The starting design was an antibody Fv modelled against an (S)-ureidoglycine aminohydrolase cupin domain-containing protein from Listeria booriae, possibly just one domain of it. All structures and binding effects here were model predictions, and experiments might show otherwise.

Target: MSVLKVVKKPIIAKAVQFTGDNSFSINALIALCGSVDVYEECFFFKDGELFVRTLEGEFRVTKGSYVIKGNFNEFWAIKEHIFNETYEIT

Starting design: VH: QVQLQESGAELMKPGASVKLSCKTSGYTFTYYNMEWLKQRPGHGLEWVGEIDPLFGSTKYNEKFKGRATFTADTSSNMAYMQLSSLTTEDSAIYYCARMEGLGDIRPLYWGQGTSVTVSS VL: DIVMTQSPSSLSVSAGEKVTLSCKSSQSLLYEYLGRNFLAWYQQKPGQAPKLLIYGASTRYSGVPDRFTGSGSGTDFTLTISSVQAEDLAVYYCQNTRSSTPTFGAGTKLELK

Here is the predicted structure of the unmutated complex.
């Protein structure tokens, strides 16, 4: 058994910054998803907070976080400071 | 200014394949999905499908699945639709149209349309 | 797929008249959380590609004259032209923009007497 040393392949993705429960931010998420129906499958609000549905569960998307669409059409969220350290806007 | 320039009219035989092009300018090609639409007299507008030029991912209307193929060339800002196994029912005007990026506007900018005529 | 039904299929009016075009969807286009309807209206003049008039059921696209008014919610929508002008001769389409497979109505042809 050994620990692998790995380097992640650079993969282009699409991102939207969630700025809170407002129409601009939600319209941007709908655009990222492509339709309201896909948005509703992948995202919901509970007690005024946005959540993203993944195969591993439902995770909170905090205000200021970026929602990422990957090249396998998967969604996740990352806090703003981590996004700034790990992604480049091209 | 945003422009979508489609290829010229096509005269085709049943059973053949056609490839239509849509040359884009005036915007960043990978930021917006491209839609393809069919308009036949008496049948209104039908959505054929869309391509995300950033990922190359596609969605097709079930009516065209297996016969329509979308591609995008980001180096030339060109979108393509190939339609195979043509029948006379494929005779129509085909549009490329840019999906708008705020979620509530689908086609905003349209090409001029390409006429495809399929006759025996 | 959401079926979009437009009526009438055609109508003929004199310049200056008010017209109302109907569009009905088989399912609600309302996204209740935002109170937004995902419905668009297009104008297609002879020999031209469609042009966006209205999105979000009631919002005019930039440059669209204010004689065009979109209204309605849920499954029932209307496009009203308050004073029809000669350049309004066209076919008008509504479009479901809510679902992943967008669908159009069959259109309403507006003719001028």
């Amino acid at each position: 058994m050994s620990v692998l040393k790995v380097v992640k392949k650079p993969i282009i993705a699409k991102a939207v910054q969630f700025t809170g429960d407002n129409s601009f931010s939600i319209n941007a998420l709908i655009a990222l998803c492509g339709s309201v129906d896909v948005y509703e499958e992948c995202f919901f609000f509970k007690d005024g907070e946005l959540f993203v549905r993944t195969l591993e569960g439902e995770f909170r998307v905090t205000k200021g976080s970026y929602v990422i669409k990957g090249n396998f059409n998967e969604f996740w969220a990352i806090k703003e400071h981590i996004f700034n350290e790990t992604y480049e806007i091209t | 200014q945003v422009q979508l320039q489609e290829s010229g009219a096509e005269l085709m035989k049943p059973g053949a394949s056609v490839k239509l092009s849509c040359k884009t300018s005036g915007y960043t090609f990978t930021y917006y999905n491209m839609e393809w639409l069919k308009q036949r007299p008496g049948h209104g507008l039908e959505w054929v499908g869309e391509i995300d030029p950033l990922f190359g991912s596609t969605k097709y209307n079930e009516k065209f699945k297996g016969r329509a193929t979308f591609t995008a060339d980001t180096s030339s800002n060109m979108a393509y639709m190939q339609l195979s196994s043509l029948t006379t029912e494929d005779s129509a005007i085909y549009y490329c149209a840019r999906m708008e990026g705020l979620g509530d506007i689908r086609p905003l900018y349209w090409g001029q349309g390409t006429s495809v005529t399929v006759s025996s | 797929d959401i079926v979009m039904t437009q009526s009438p299929s055609s109508l003929s009016v004199s310049a200056g008249e008010k017209v109302t075009l109907s569009c009905k969807s088989s399912q609600s286009l309302l996204y209740e959380y935002l109170g937004r309807n995902f419905l668009a209206w297009y104008q297609q003049k002879p020999g031209q590609a469609p042009k966006l008039l209205i999105y979000g059921a009631s919002t005019r696209y930039s440059g669209v004259p204010d004689r065009f008014t979109g209204s309605g919610s849920g499954t029932d929508f209307t496009l009203t032209i308050s004073s029809v002008q000669a350049e309004d001769l066209a076919v008008y389409y509504c479009q479901n923009t809510r679902s992943s497979t967008p669908t159009f109505g069959a259109g309403t042809k507006l003719e001028l007497k």

Numbering runs sequentially along each chain; binder residues are marked VH or VL. In CDR-H2, VH D52 formed a salt bridge with target K14, while VH L54 and F55 lay against the neighboring strands and loops. CDR-L1 covered a largely helical patch through VL Y31, Y33, L34, R36 and F38. From CDR-L3, VL R98 paired with target D37 and E40 and made backbone hydrogen bonds to V36 and D37.

The first design, VH F55L, ranked higher than the start and became the incumbent. Phenylalanine had touched target A13, K14, G70 and N71; leucine kept A13 and K14 but traded the others for I12 and K69. A smaller, branched hydrophobe may fit better among these aliphatic side chains.

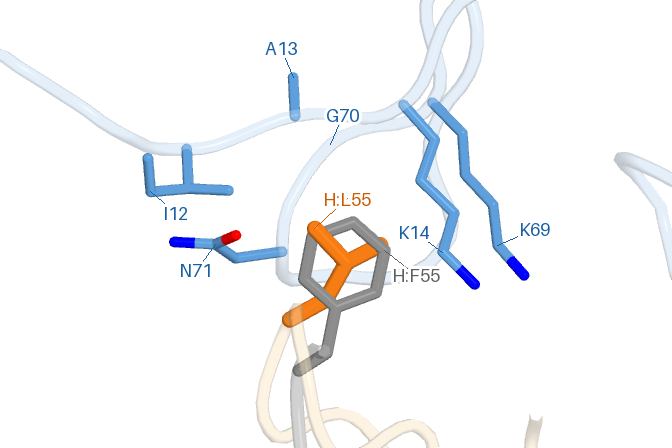
VH F55L with target I12, A13, K14 and K69 to N71, showing the old side chain in gray, the new in orange and the target in blue. The close-ups each come from a single predicted structure, whose polar contacts are dashed; the text follows the consensus of the predictions, so the two can differ.

VH S57R was predicted to diminish binding. Arginine kept serine's hydrogen bond to target N73, packed against it and added a bond to the G70 backbone. However, it brought positive charge close to target K69, which VH L55 stopped touching. Repulsion probably outweighed the gains.

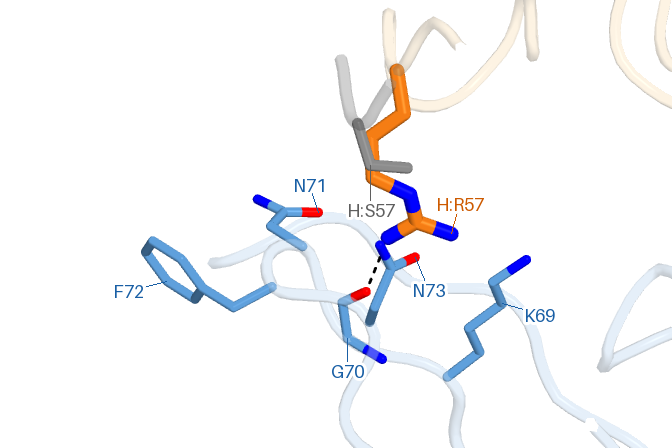
VH S57R beside target K69 to N73.

Combining VH G101R and G103L in CDR-H3 left the ranking about level. Both glycines had only grazed target A31. The arginine found no lasting partner, while the leucine settled against N27, I30 and A31 with no evident net benefit. Neither was kept.

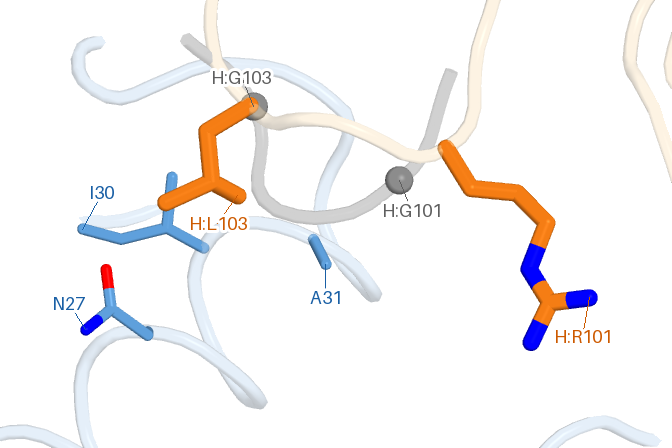
VH G101R and G103L near target N27, I30 and A31.

VL Y33W with L34K was computed to be unfavorable. Tryptophan gave up tyrosine's hydrogen bond to target D21 and its contact with F45, lying instead on N22, S23 and I26. Lysine hardly reached S23 and left I26, both of which leucine had covered. Either loss could have been responsible.

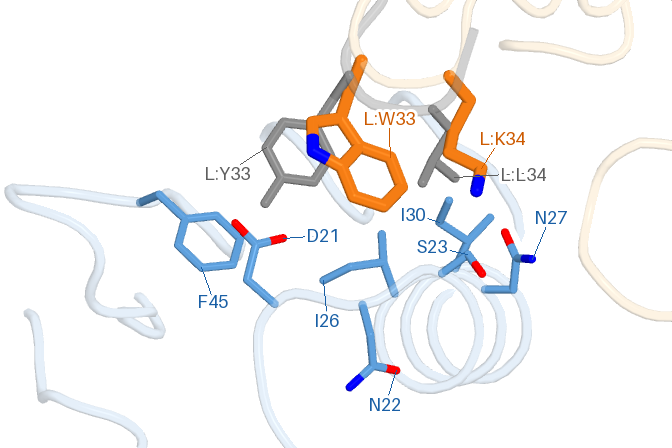
VL Y33W and L34K with target D21, S23, I26, F45 and their neighbors.

The design with VH L55N and VL R36Y ranked far worse than the incumbent. It could not be placed reliably on the target, so its contacts were unknown. The mutations made the hydrophobe beside target I12 polar and replaced the arginine that had hydrogen-bonded to N27, but their effects could not be separated.

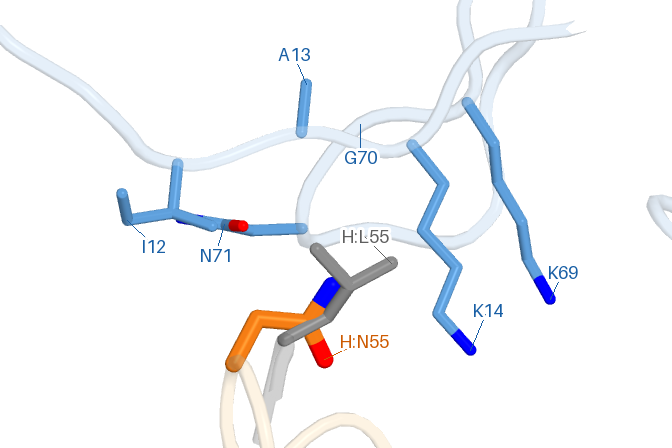
VH L55N laid onto the earlier design's pose, with target I12 to K14 and K69 to N71.

Reverting VH 55 with L55F, alongside VL Y33F, was expected to reduce affinity. The restored ring regained target G70 and N71 but lost I12. VL F33 packed on D21, I26 and F45 but had no hydroxyl to bond with D21. Since leucine had already outranked phenylalanine at VH 55, the reversion alone might explain the drop.

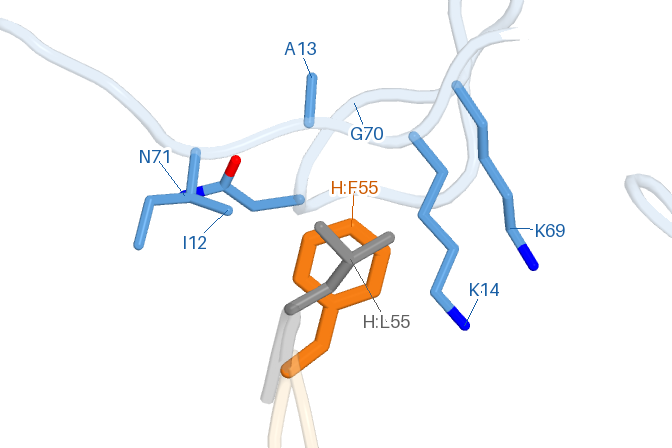
VH L55F among target I12 to K14 and K69 to N71.

VL L34K together with R98L was predicted to diminish binding greatly. No dependable pose emerged. In the incumbent, VL L34 had covered target S23 and I26, and VL R98 had engaged V36, D37 and E40. Placing a charge by a hydrophobic surface and a hydrophobe by acids plausibly mismatched both sites.

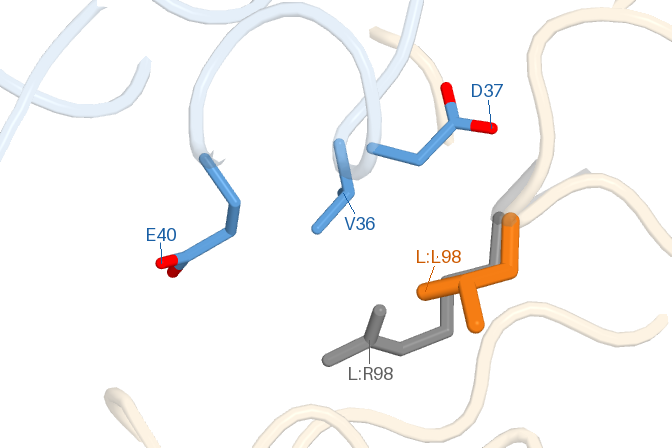
VL R98L with target V36, D37 and E40.

VH T58N was computed to be neutral and was not adopted. Threonine and asparagine each only brushed target N73, suggesting that this CDR-H2 position lay too far out to matter.

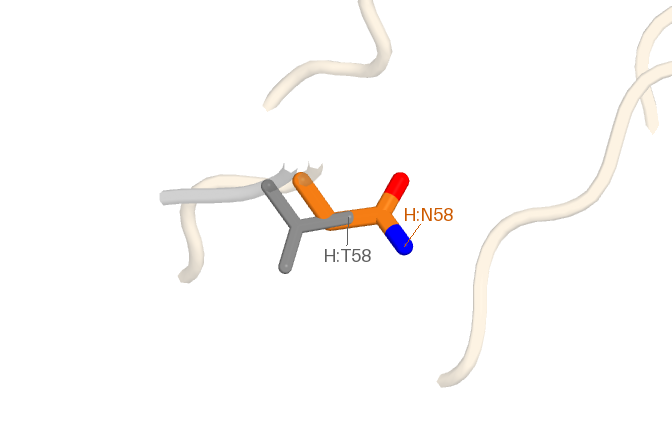
VH T58N, with no target residue close enough to draw.

With VH L102F, the ranking was again essentially unchanged. Leucine had skimmed target A31, whereas the larger ring rested on I30. As before, added hydrophobic contact from CDR-H3 brought no clear reward, and the incumbent stood.

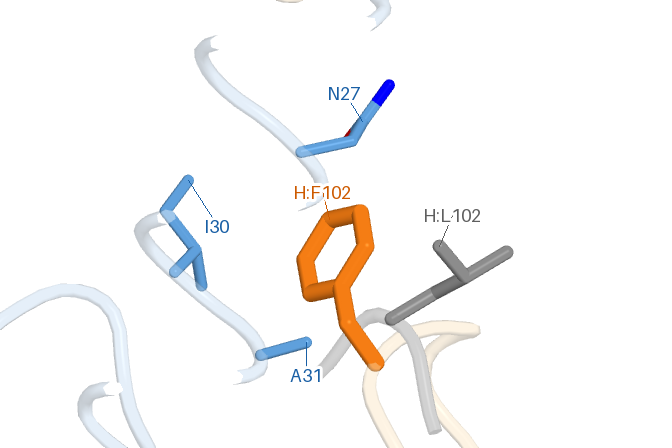
VH L102F near target N27, I30 and A31.

VL L34I plus R98K ranked about even with the incumbent and was set aside. Isoleucine preserved the packing on target S23 and I26. Lysine kept the packing and backbone bond at V36 but lost the backbone bond to D37 and the salt bridges to D37 and E40. New contacts may have compensated: VH N33 hydrogen-bonded to target K14, VL Y31 did so to E40, and VL Y33 packed on D21. Those salt bridges thus appeared dispensable here.

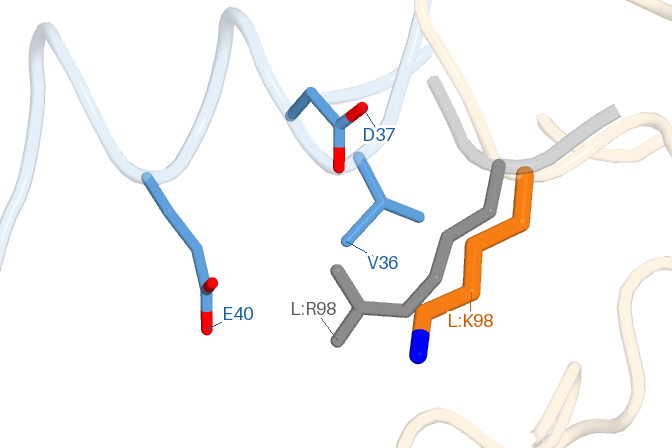
VL R98K facing target V36, D37 and E40.

VL Y31H ranked lower. Tyrosine had spanned target I30, V36, Y39 and E40; histidine gained a hydrogen bond to E40 but no longer reached I30 or Y39. Nearby, VL Y33 left I26, VL L34 left S23, and VL R98 lost its backbone bond to V36, though it gained packing on D37. The smaller, more polar ring apparently supported this patch less well.

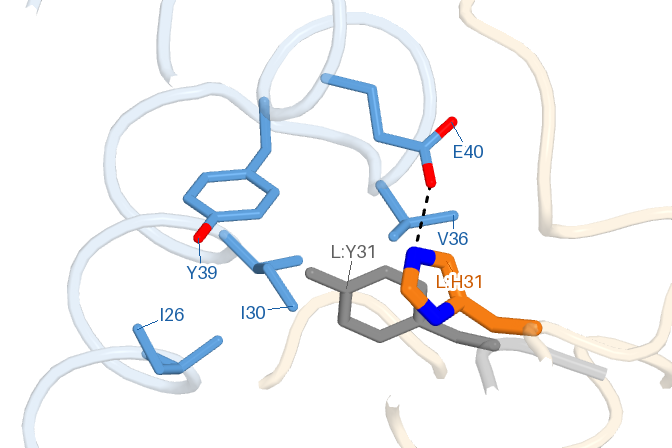
VL Y31H with target I26, I30, V36, Y39 and E40.

VH S57N with VL F38Y was expected to enhance affinity, and both mutations entered the incumbent. Asparagine retained the hydrogen bond to target N73, added one to the G70 backbone and packed on N71 and N73, while VH L55 gained a backbone bond to N71. It thus made the bonds arginine had made here without putting charge near K69. VL Y38 lay on target V36 just as phenylalanine had. The visible gains centered on VH 57, but neither mutation was tested alone.

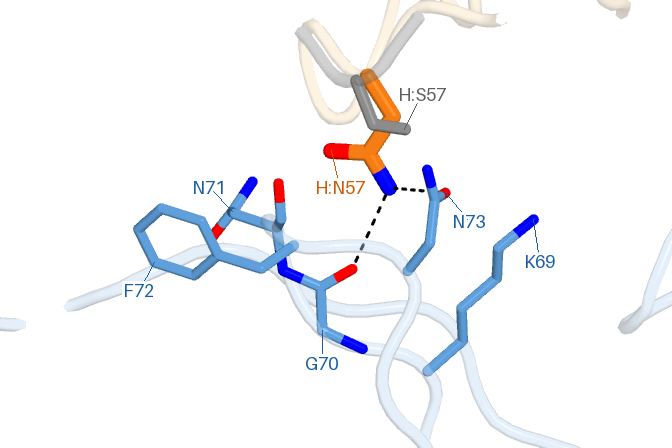
VH S57N beside target K69 to N73.

VL Y33R and L34F together had little predicted effect on binding and were not retained. Arginine exchanged tyrosine's hydrogen bond to target D21 for a salt bridge and touched F45 instead of I26. Phenylalanine kept S23 and I26 and reached N27, while VL Y31 lost Y39. Preserving a polar link to D21 and hydrophobic cover on I26 may explain the tolerance.

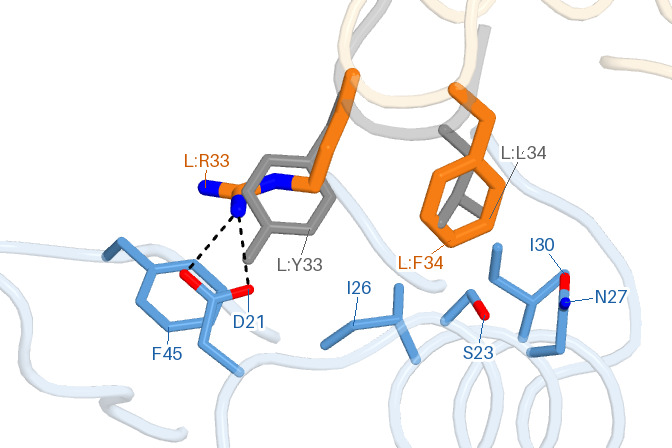
VL Y33R and L34F with target D21, S23, I26, F45 and their neighbors.

VH R106S ranked neither better nor worse, leaving the incumbent in place. Arginine had made only glancing contact with target G34, and serine had no steady partner. The hydrogen bond from VL R36 to target N27 also disappeared without an apparent penalty.

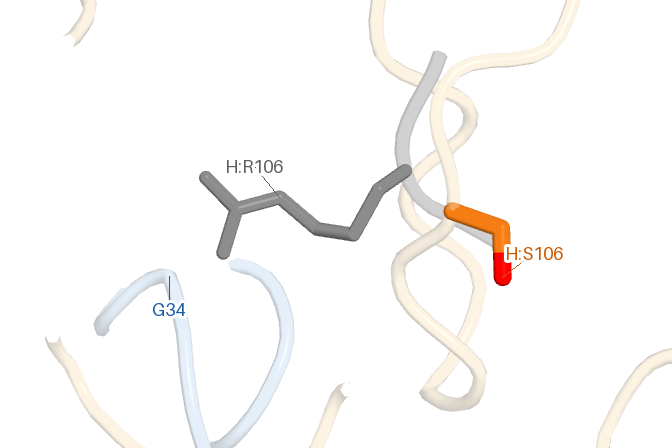
VH R106S near target G34.

VL Y31F was predicted to boost binding and was kept. Phenylalanine held all of tyrosine's contacts, with target I30, V36, Y39 and E40, and added I26. Together with the histidine result, this suggested that the site preferred a nonpolar ring to a hydrogen-bonding one.

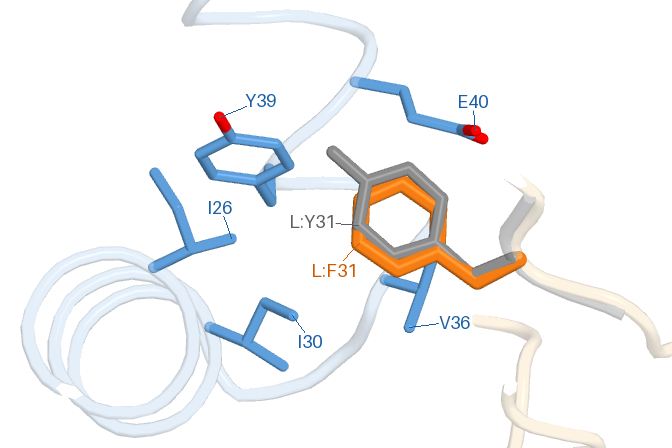
VL Y31F with target I26, I30, V36, Y39 and E40.

That design was the overall best. Carrying VH F55L and S57N and VL Y31F and F38Y, it ranked far better than the start and had a confidently predicted interface.

Final design: VH: QVQLQESGAELMKPGASVKLSCKTSGYTFTYYNMEWLKQRPGHGLEWVGEIDPLLGNTKYNEKFKGRATFTADTSSNMAYMQLSSLTTEDSAIYYCARMEGLGDIRPLYWGQGTSVTVSS VL: DIVMTQSPSSLSVSAGEKVTLSCKSSQSLLFEYLGRNYLAWYQQKPGQAPKLLIYGASTRYSGVPDRFTGSGSGTDFTLTISSVQAEDLAVYYCQNTRSSTPTFGAGTKLELK

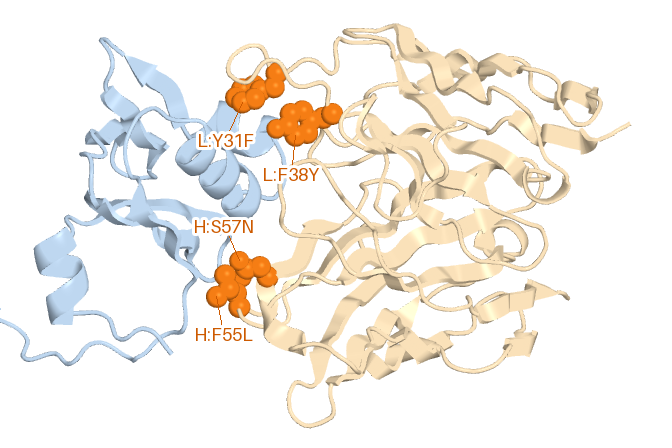
The final complex, with the target pale blue, the binder pale orange and the side chains that differ from the start as orange spheres.

The predictions favored a binder that held both patches of this target. On the CDR-H2 side, that meant leucine at VH 55 against target I12 and K69, and a neutral hydrogen-bonding side chain at VH 57 for G70 and N73. VH D52 and L54 also held target K14 but were never varied. On the helical side, they favored phenylalanine at VL 31, a hydrophobe at VL 34 over target I26, and tyrosine or arginine at VL 33 to engage D21. VL 38 sat on target V36 as either phenylalanine or tyrosine, and VL 98 accepted arginine or lysine near the acidic D37 and E40.

The clearest things to avoid were arginine at VH 57, phenylalanine at VH 55 and histidine at VL 31. Lysine at VL 34, leucine at VL 98, tryptophan or phenylalanine at VL 33, tyrosine at VL 36 and asparagine at VH 55 were also suspect, though seen only in paired mutations. The changes tried at VH 58 and in CDR-H3 offered no predicted gain.